# Designing a minibinder against a bacterial toxin 50 domain

The target surface covered by this 80-residue minibinder was rich in lysine and arginine, with helical segments on one side and a strand running into a loop on the other. It belonged to a bacterial toxin 50 domain-containing protein, possibly a single domain of it.

Target sequence: MIGARISNKQLRHIKDRQEWIQRGQGSYMESMDDAQKVLDAMHSGDANILGRTKQGHLVVEYDGVTGFNNNPVAGFTDQSTNVFMIKGTAKPSVVPTSPTWKQQ

Starting binder sequence: MSEEEAIRQILELVRQKKFDEAEDKVIEYLKERYGKKATIEMLDDFLDKLDDLGAVLKIDTEKLVKKYISMVKRVKRLQQ

All structures and binding outcomes here came from computation, not from measurement.

At the start, binder helix 3 laid acidic side chains against target K9, R12, R23 and K87 and reached the G88–K91 loop. Helix 4 rested on target R12, Q18, E19, Q22 and R23. Each round made substitutions in the baseline, the best design up to that point, and was compared with it.

## The acidic face near target K9, R12 and K91

With E41N/D51E/T61N, the binder in round 1 was predicted to bind less avidly. Binder N41 traded salt bridges with target R23 and K87 for a hydrogen bond to R23, while E51 still paired with target K9. Binder N61 lost threonine's hydrogen bond to target K91 and only grazed N8. These losses may have outweighed some new packing nearby, and the baseline stayed.

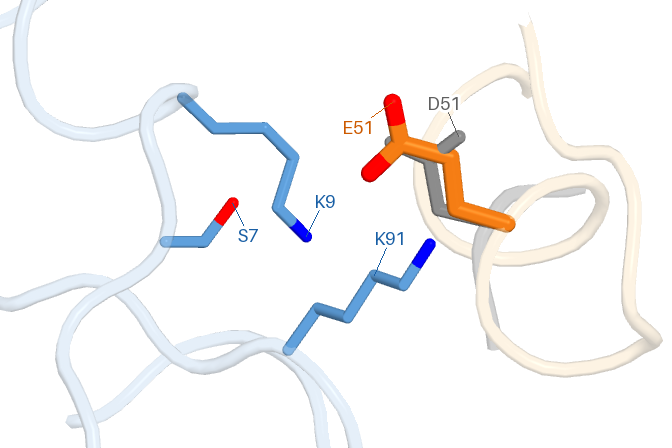
D51E is shown near target S7, K9 and K91, with the old side chain gray, the new one orange and target residues blue. These views use one predicted model apiece and draw its polar contacts as dashes; the discussion ignores those that don't recur across predictions.

For D51E alone, in round 2, predicted binding was essentially unchanged. The longer acid switched its salt bridge from target K9 to R12 and still lay against K91, although binder T61 lost its hydrogen bond there. One basic partner apparently served about as well as another, and the substitution was not adopted.

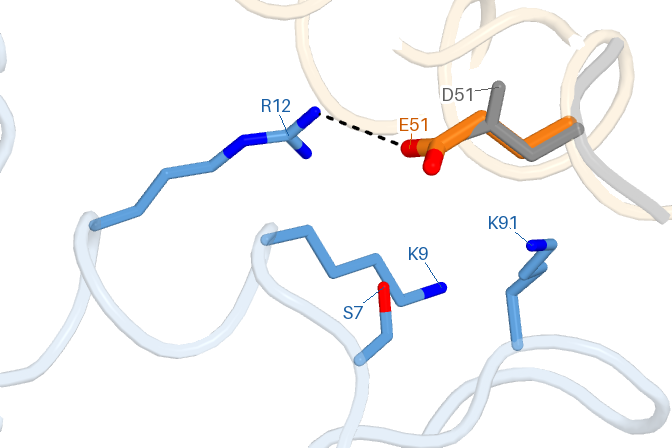
D51E is shown with target S7, K9, R12 and K91.

With E41N/D51E/V65E in round 3, the modelled association improved. Binder N41 again hydrogen-bonded to target R23, and E51 paired with R12. At position 65, a valine that had hardly reached target R12 became a glutamate forming a salt bridge with K91. Comparison with the earlier rounds pointed to this added acid, though it was never tested alone. All three substitutions entered the baseline.

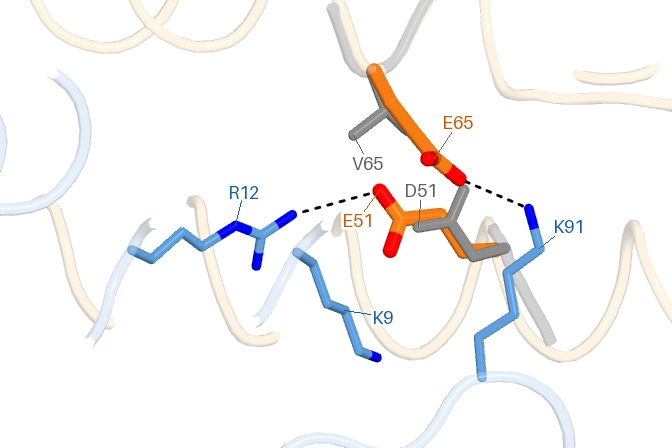
D51E and V65E are shown with target K9, R12 and K91.

The L47Q/D52N/E65P variant of round 4 was dropped, with far worse predicted binding. No reliable pose emerged. Binder D52 had gripped the target loop through hydrogen bonds to the T89–K91 backbone, which an amide might accept less well. Proline removed the E65 salt bridge and could have distorted helix 4, and glutamine made position 47 polar. The effects could not be separated.

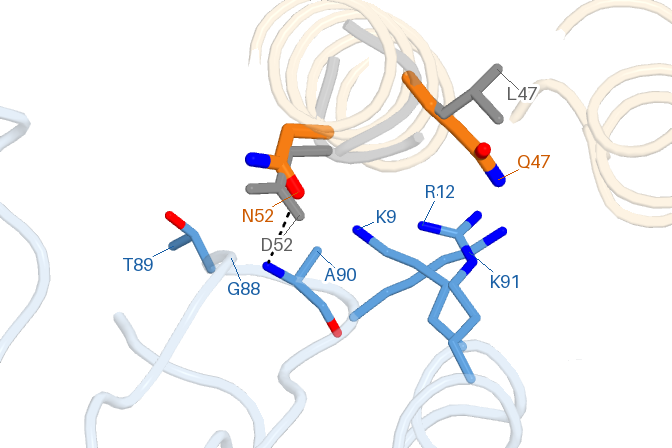
D52N and L47Q are shown with target K9, R12 and G88–K91.

## The middle of the interface around target R12

With Y68E, the binder in round 5 was expected to bind far less avidly, and its placement became uncertain. Binder Y68 had packed against target R12 and E19 and hydrogen-bonded to R23. Glutamate lacked the broad ring and would have brought negative charge close to E19, so a basic surface evidently did not welcome acids everywhere. Tyrosine was retained.

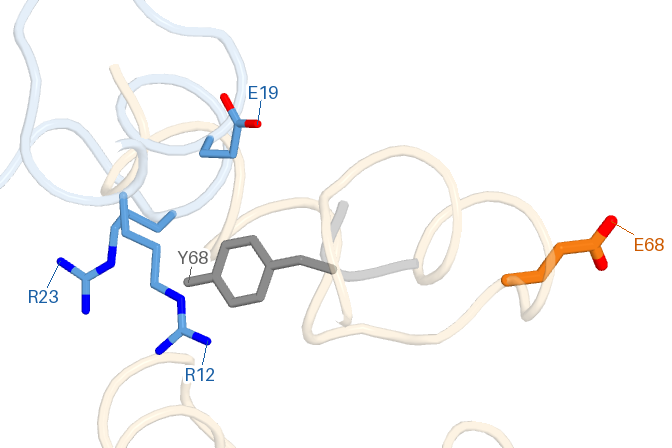
Y68E is shown with target R12, E19 and R23, the variant laid onto the earlier design's pose.

For L47T/D48Y/I69R in round 6, predicted binding weakened relative to the baseline. Binder T47 gained a hydrogen bond to target R12, but Y48 gave up salt bridges with K9 and R12, packing instead against K9, K87 and G88. Binder R69 lay on target Q22, whereas isoleucine had covered Q18 and E19. E51 also lost its salt bridge and D52 part of its hold on the loop. New packing seemingly failed to replace the charge pairing, and the set was discarded.

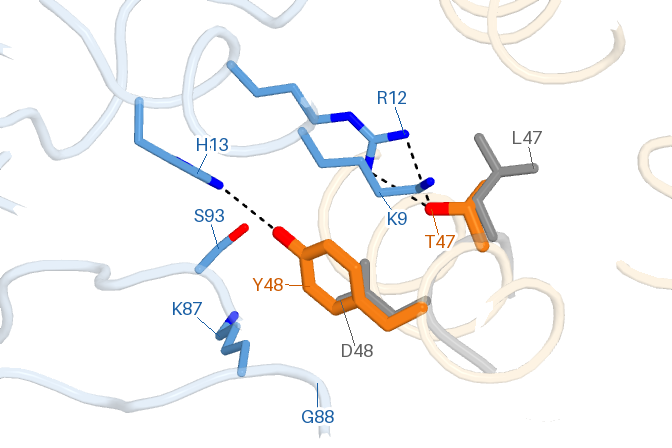
D48Y and L47T are shown with target K9, R12, H13, K87, G88 and S93.

## Helices 3 and 4, on and off the contact face

With M71L in round 7, the association seemed to improve in the model. Neither side chain touched the target consistently. Elsewhere, binder L47 packed on target R12, E51 on K91 and E62 on N8, while T61 and E65 lost their polar links to K91. Leucine may have adjusted how helix 4 sat within the binder, but the contacts gave no clear explanation. M71L was carried forward.

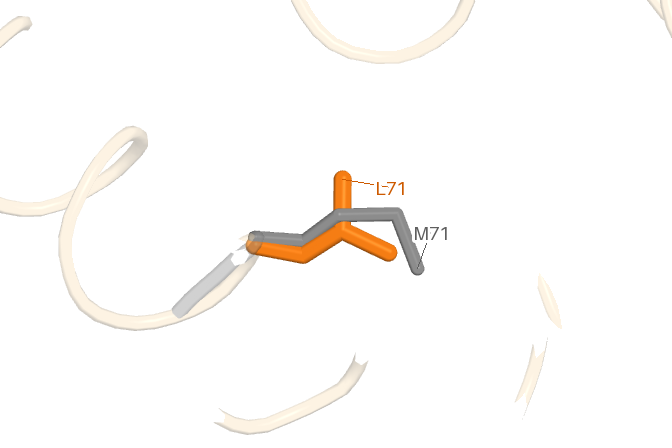
M71L is shown, with no target residue close enough to draw.

The D45E/D48Q/Y68R variant of round 8 was rejected, being predicted to bind far worse. Binder E45 reached target H57 and K87, but neutral Q48 lost the salt bridges with K9 and R12, hydrogen-bonding to K9 instead. Binder R68 put positive charge beside target R12 and R23, and the pose shifted. Repulsion and lost charge pairing probably both contributed.

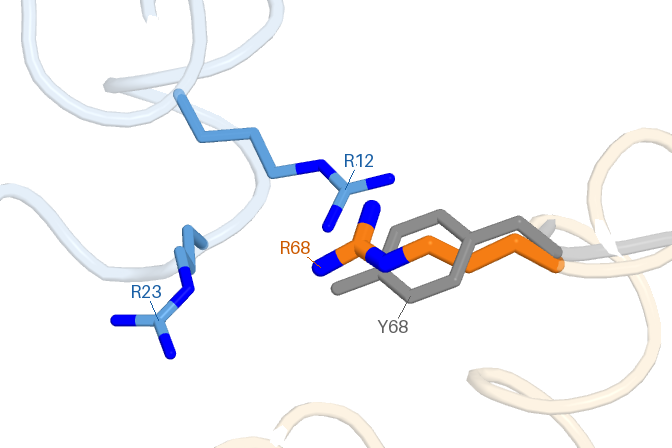
Y68R is shown with target R12 and R23, the old binder laid onto the new pose.

With I40L/D44Y/E62V, the binder in round 9 was modelled as binding far less avidly, without a dependable pose. Binder D44 had bridged target R12 and R23, I40 had packed on R23, and E62 had hydrogen-bonded to N8. An uncharged, bulky tyrosine between the arginines was a plausible cause, though it was not isolated. The baseline stood.

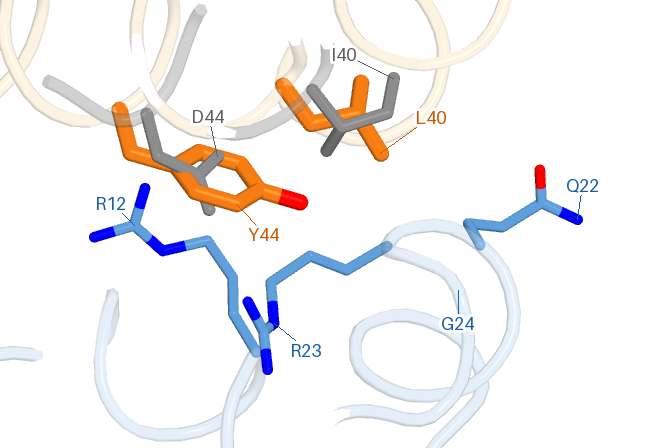
D44Y and I40L are shown with target R12, Q22, R23 and G24.

For M42A in round 10, predicted binding fell far below the baseline. Binder position 42 made no lasting target contact in either form. Binder E62 left target N8, and T61 and E65 returned to K91, changes that hardly explained so large a loss. Methionine may have supported the binder's own fold, and it was kept.

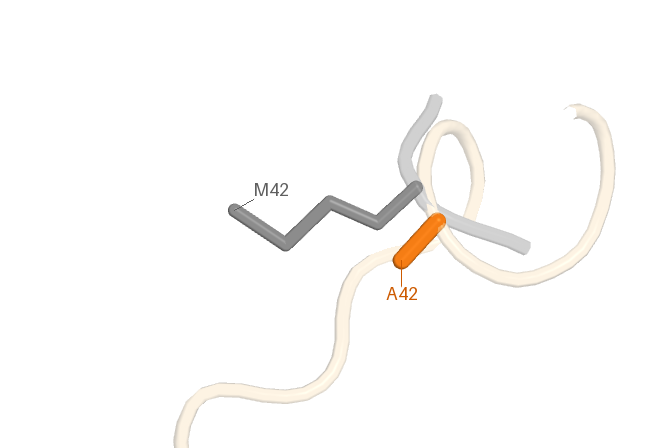
M42A is shown, with no target residue near enough to appear.

## Helices 1 and 2

With I10A/E21D in round 11, the computed association improved. Binder positions 10 and 21, in helices 1 and 2 respectively, had no sustained contact with the target before or after. The interface therefore offered no explanation, and any effect was presumably indirect. Both substitutions joined the baseline, with neither credited individually.

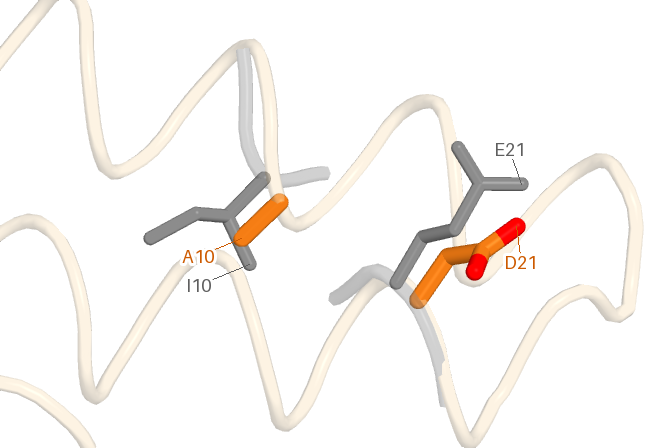
I10A and E21D are shown, with no target residue close enough to draw.

## The side chains facing the target's arginines and lysines

The I40L/D44Y/I69V variant of round 12 was set aside, with far worse binding predicted and no trustworthy pose. It removed the binder D44 salt bridges to target R12 and R23 and shortened I69, which had covered Q18 and E19. Sharing I40L/D44Y with round 9, it cast suspicion on that pair, more plausibly on the lost acid than on the conservative leucine.

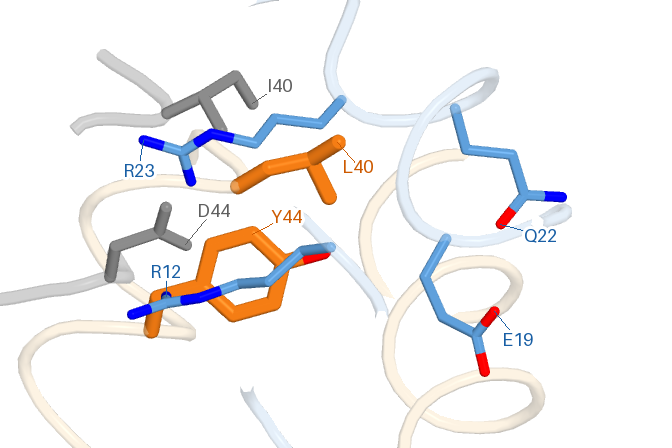
D44Y and I40L are shown with target R12, E19, Q22 and R23.

With E51D/E65I, the binder in round 13 was expected to bind far less avidly. In this baseline, binder E65 packed on target K9 and formed a salt bridge with R12, which isoleucine merely brushed. Binder D51 paired with target K91 in place of R12, so both positions lost their charge pairing with that arginine. Since the two acids at 51 had performed alike in round 2, E65I was the likelier cause. Neither was kept.

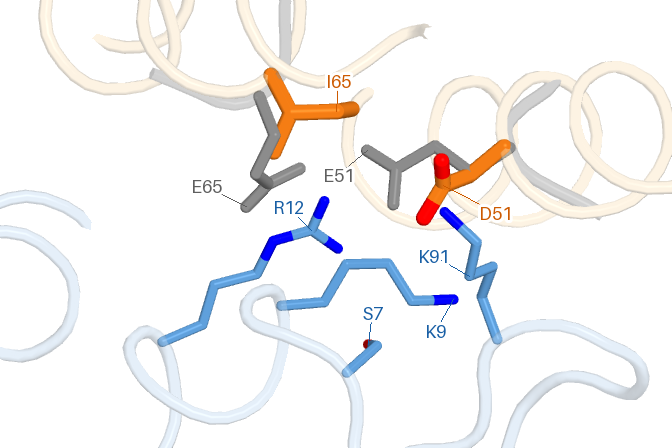
E51D and E65I are shown with target S7, K9, R12 and K91.

For L47F in round 14, predicted binding was greatly weakened. Binder L47 had packed against target R12, yet the larger phenylalanine scarcely met it. Binder A55 lost contact with target K91 and E62 its hydrogen bond to N8, despite new salt bridges from E51 and E65. The ring may have fitted poorly and displaced its neighbours, so leucine remained.

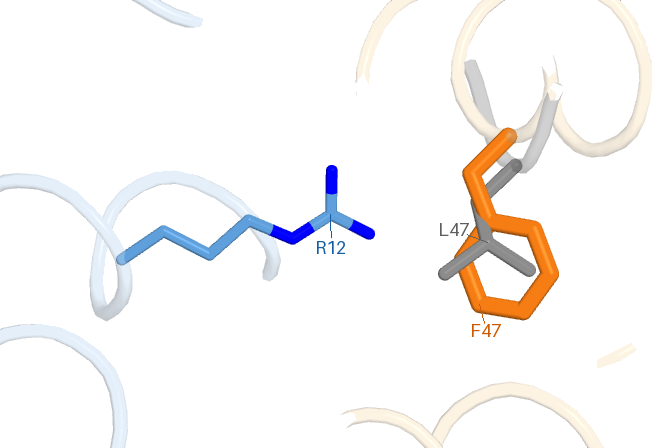
L47F is shown with target R12.

With L47K/E65K in round 15, the modelled association deteriorated sharply, leaving no credible pose. Binder L47 and E65 had both contacted target R12, and E65 had also touched K9. Lysines there would have replaced packing and a salt bridge with likely repulsion. The pair was rejected.

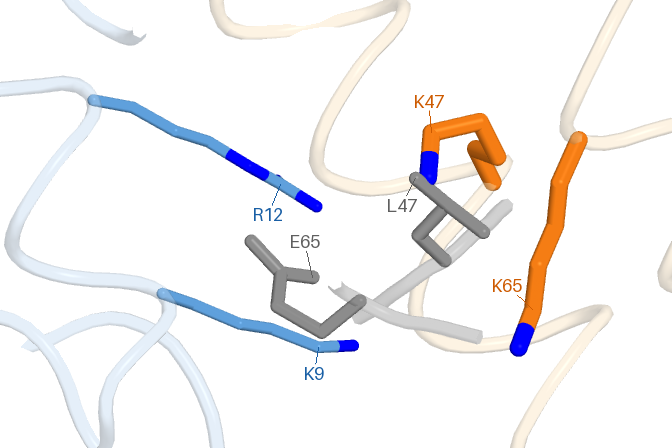
L47K and E65K are shown with target K9 and R12.

The D48Y/E65K/Y68E variant of round 16 was dropped, as its predicted binding was far worse and its position on the target unresolved. It removed the salt bridges of binder D48, reversed the charge at 65 and took away the ring at 68, all contacts with target R12. Y68E alone had been very damaging, so little could be inferred about the other two.

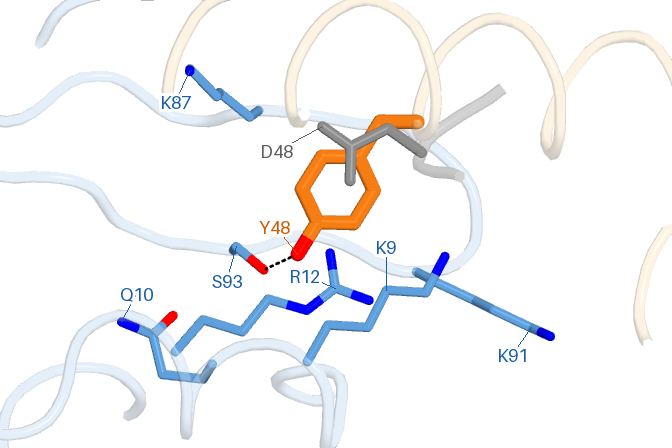
D48Y is shown with target K9, Q10, R12, K87, K91 and S93.

With D48E/K76M, the binder in round 17 was predicted to bind far less avidly. Although still acidic, binder E48 left target K9 and R12 for H57, K87 and G88. Binder M76 packed on target R23, losing lysine's hydrogen bond to the Q22 backbone. Side-chain length at 48 may have mattered as well as charge, but K76M could have shared the blame. The baseline was unchanged.

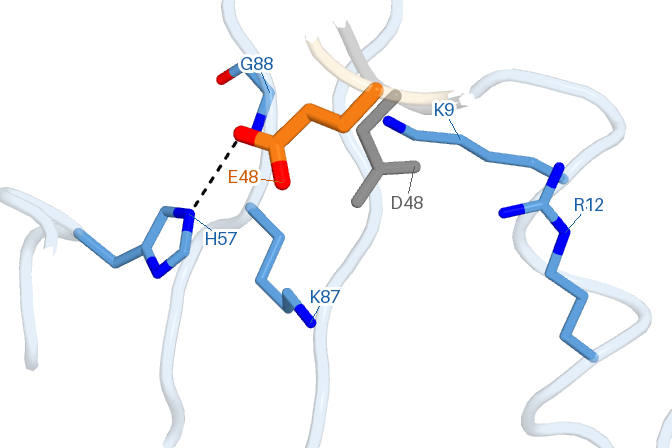
D48E is shown with target K9, R12, H57, K87 and G88.

## What the target wants from a binder

The best design was that of round 11, carrying I10A/E21D/E41N/D51E/V65E/M71L. It was predicted to bind far better than the start, with a confidently modelled interface.

Final binder sequence: MSEEEAIRQALELVRQKKFDDAEDKVIEYLKERYGKKATINMLDDFLDKLEDLGAVLKIDTEKLEKKYISLVKRVKRLQQ

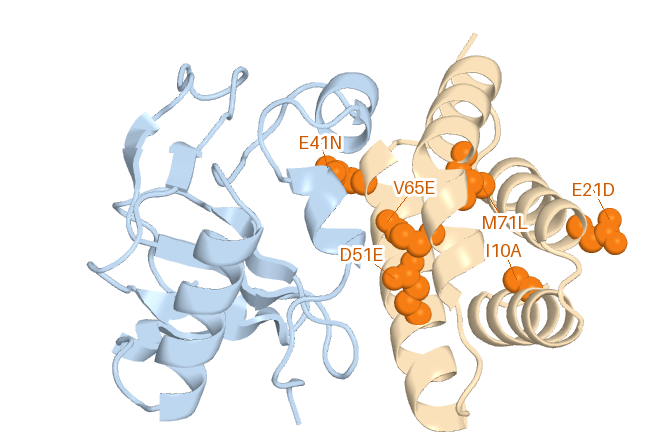
The final complex is shown with the target pale blue, the binder pale orange and side chains that differ from the start as orange spheres.

The predictions favored acids gathered around target R12: binder D44 shared with R23, D48 shared with K9, and E51 and E65 alongside. Aspartate appeared best at 44 and 48, though alternatives were only tried in combination, while 51 seemed to accept either acid. Binder D52 supplied hydrogen bonds to the target's T89–K91 loop.

Among these charges, the predictions favored leucine at binder position 47 and tyrosine at 68, both packed against target R12. Around the rim, binder I40 and N41 met target R23, E62 met N8, I69 covered Q18 and E19, and V72 and K76 met Q22. Away from the target, M42, L71 and the A10/D21 pair were preferred.

The predictions argued against positive charge near target R12 and R23, aromatic rings at binder positions 44, 47 and 48, losing the acid at 65 or the tyrosine at 68, and trimming M42 to alanine.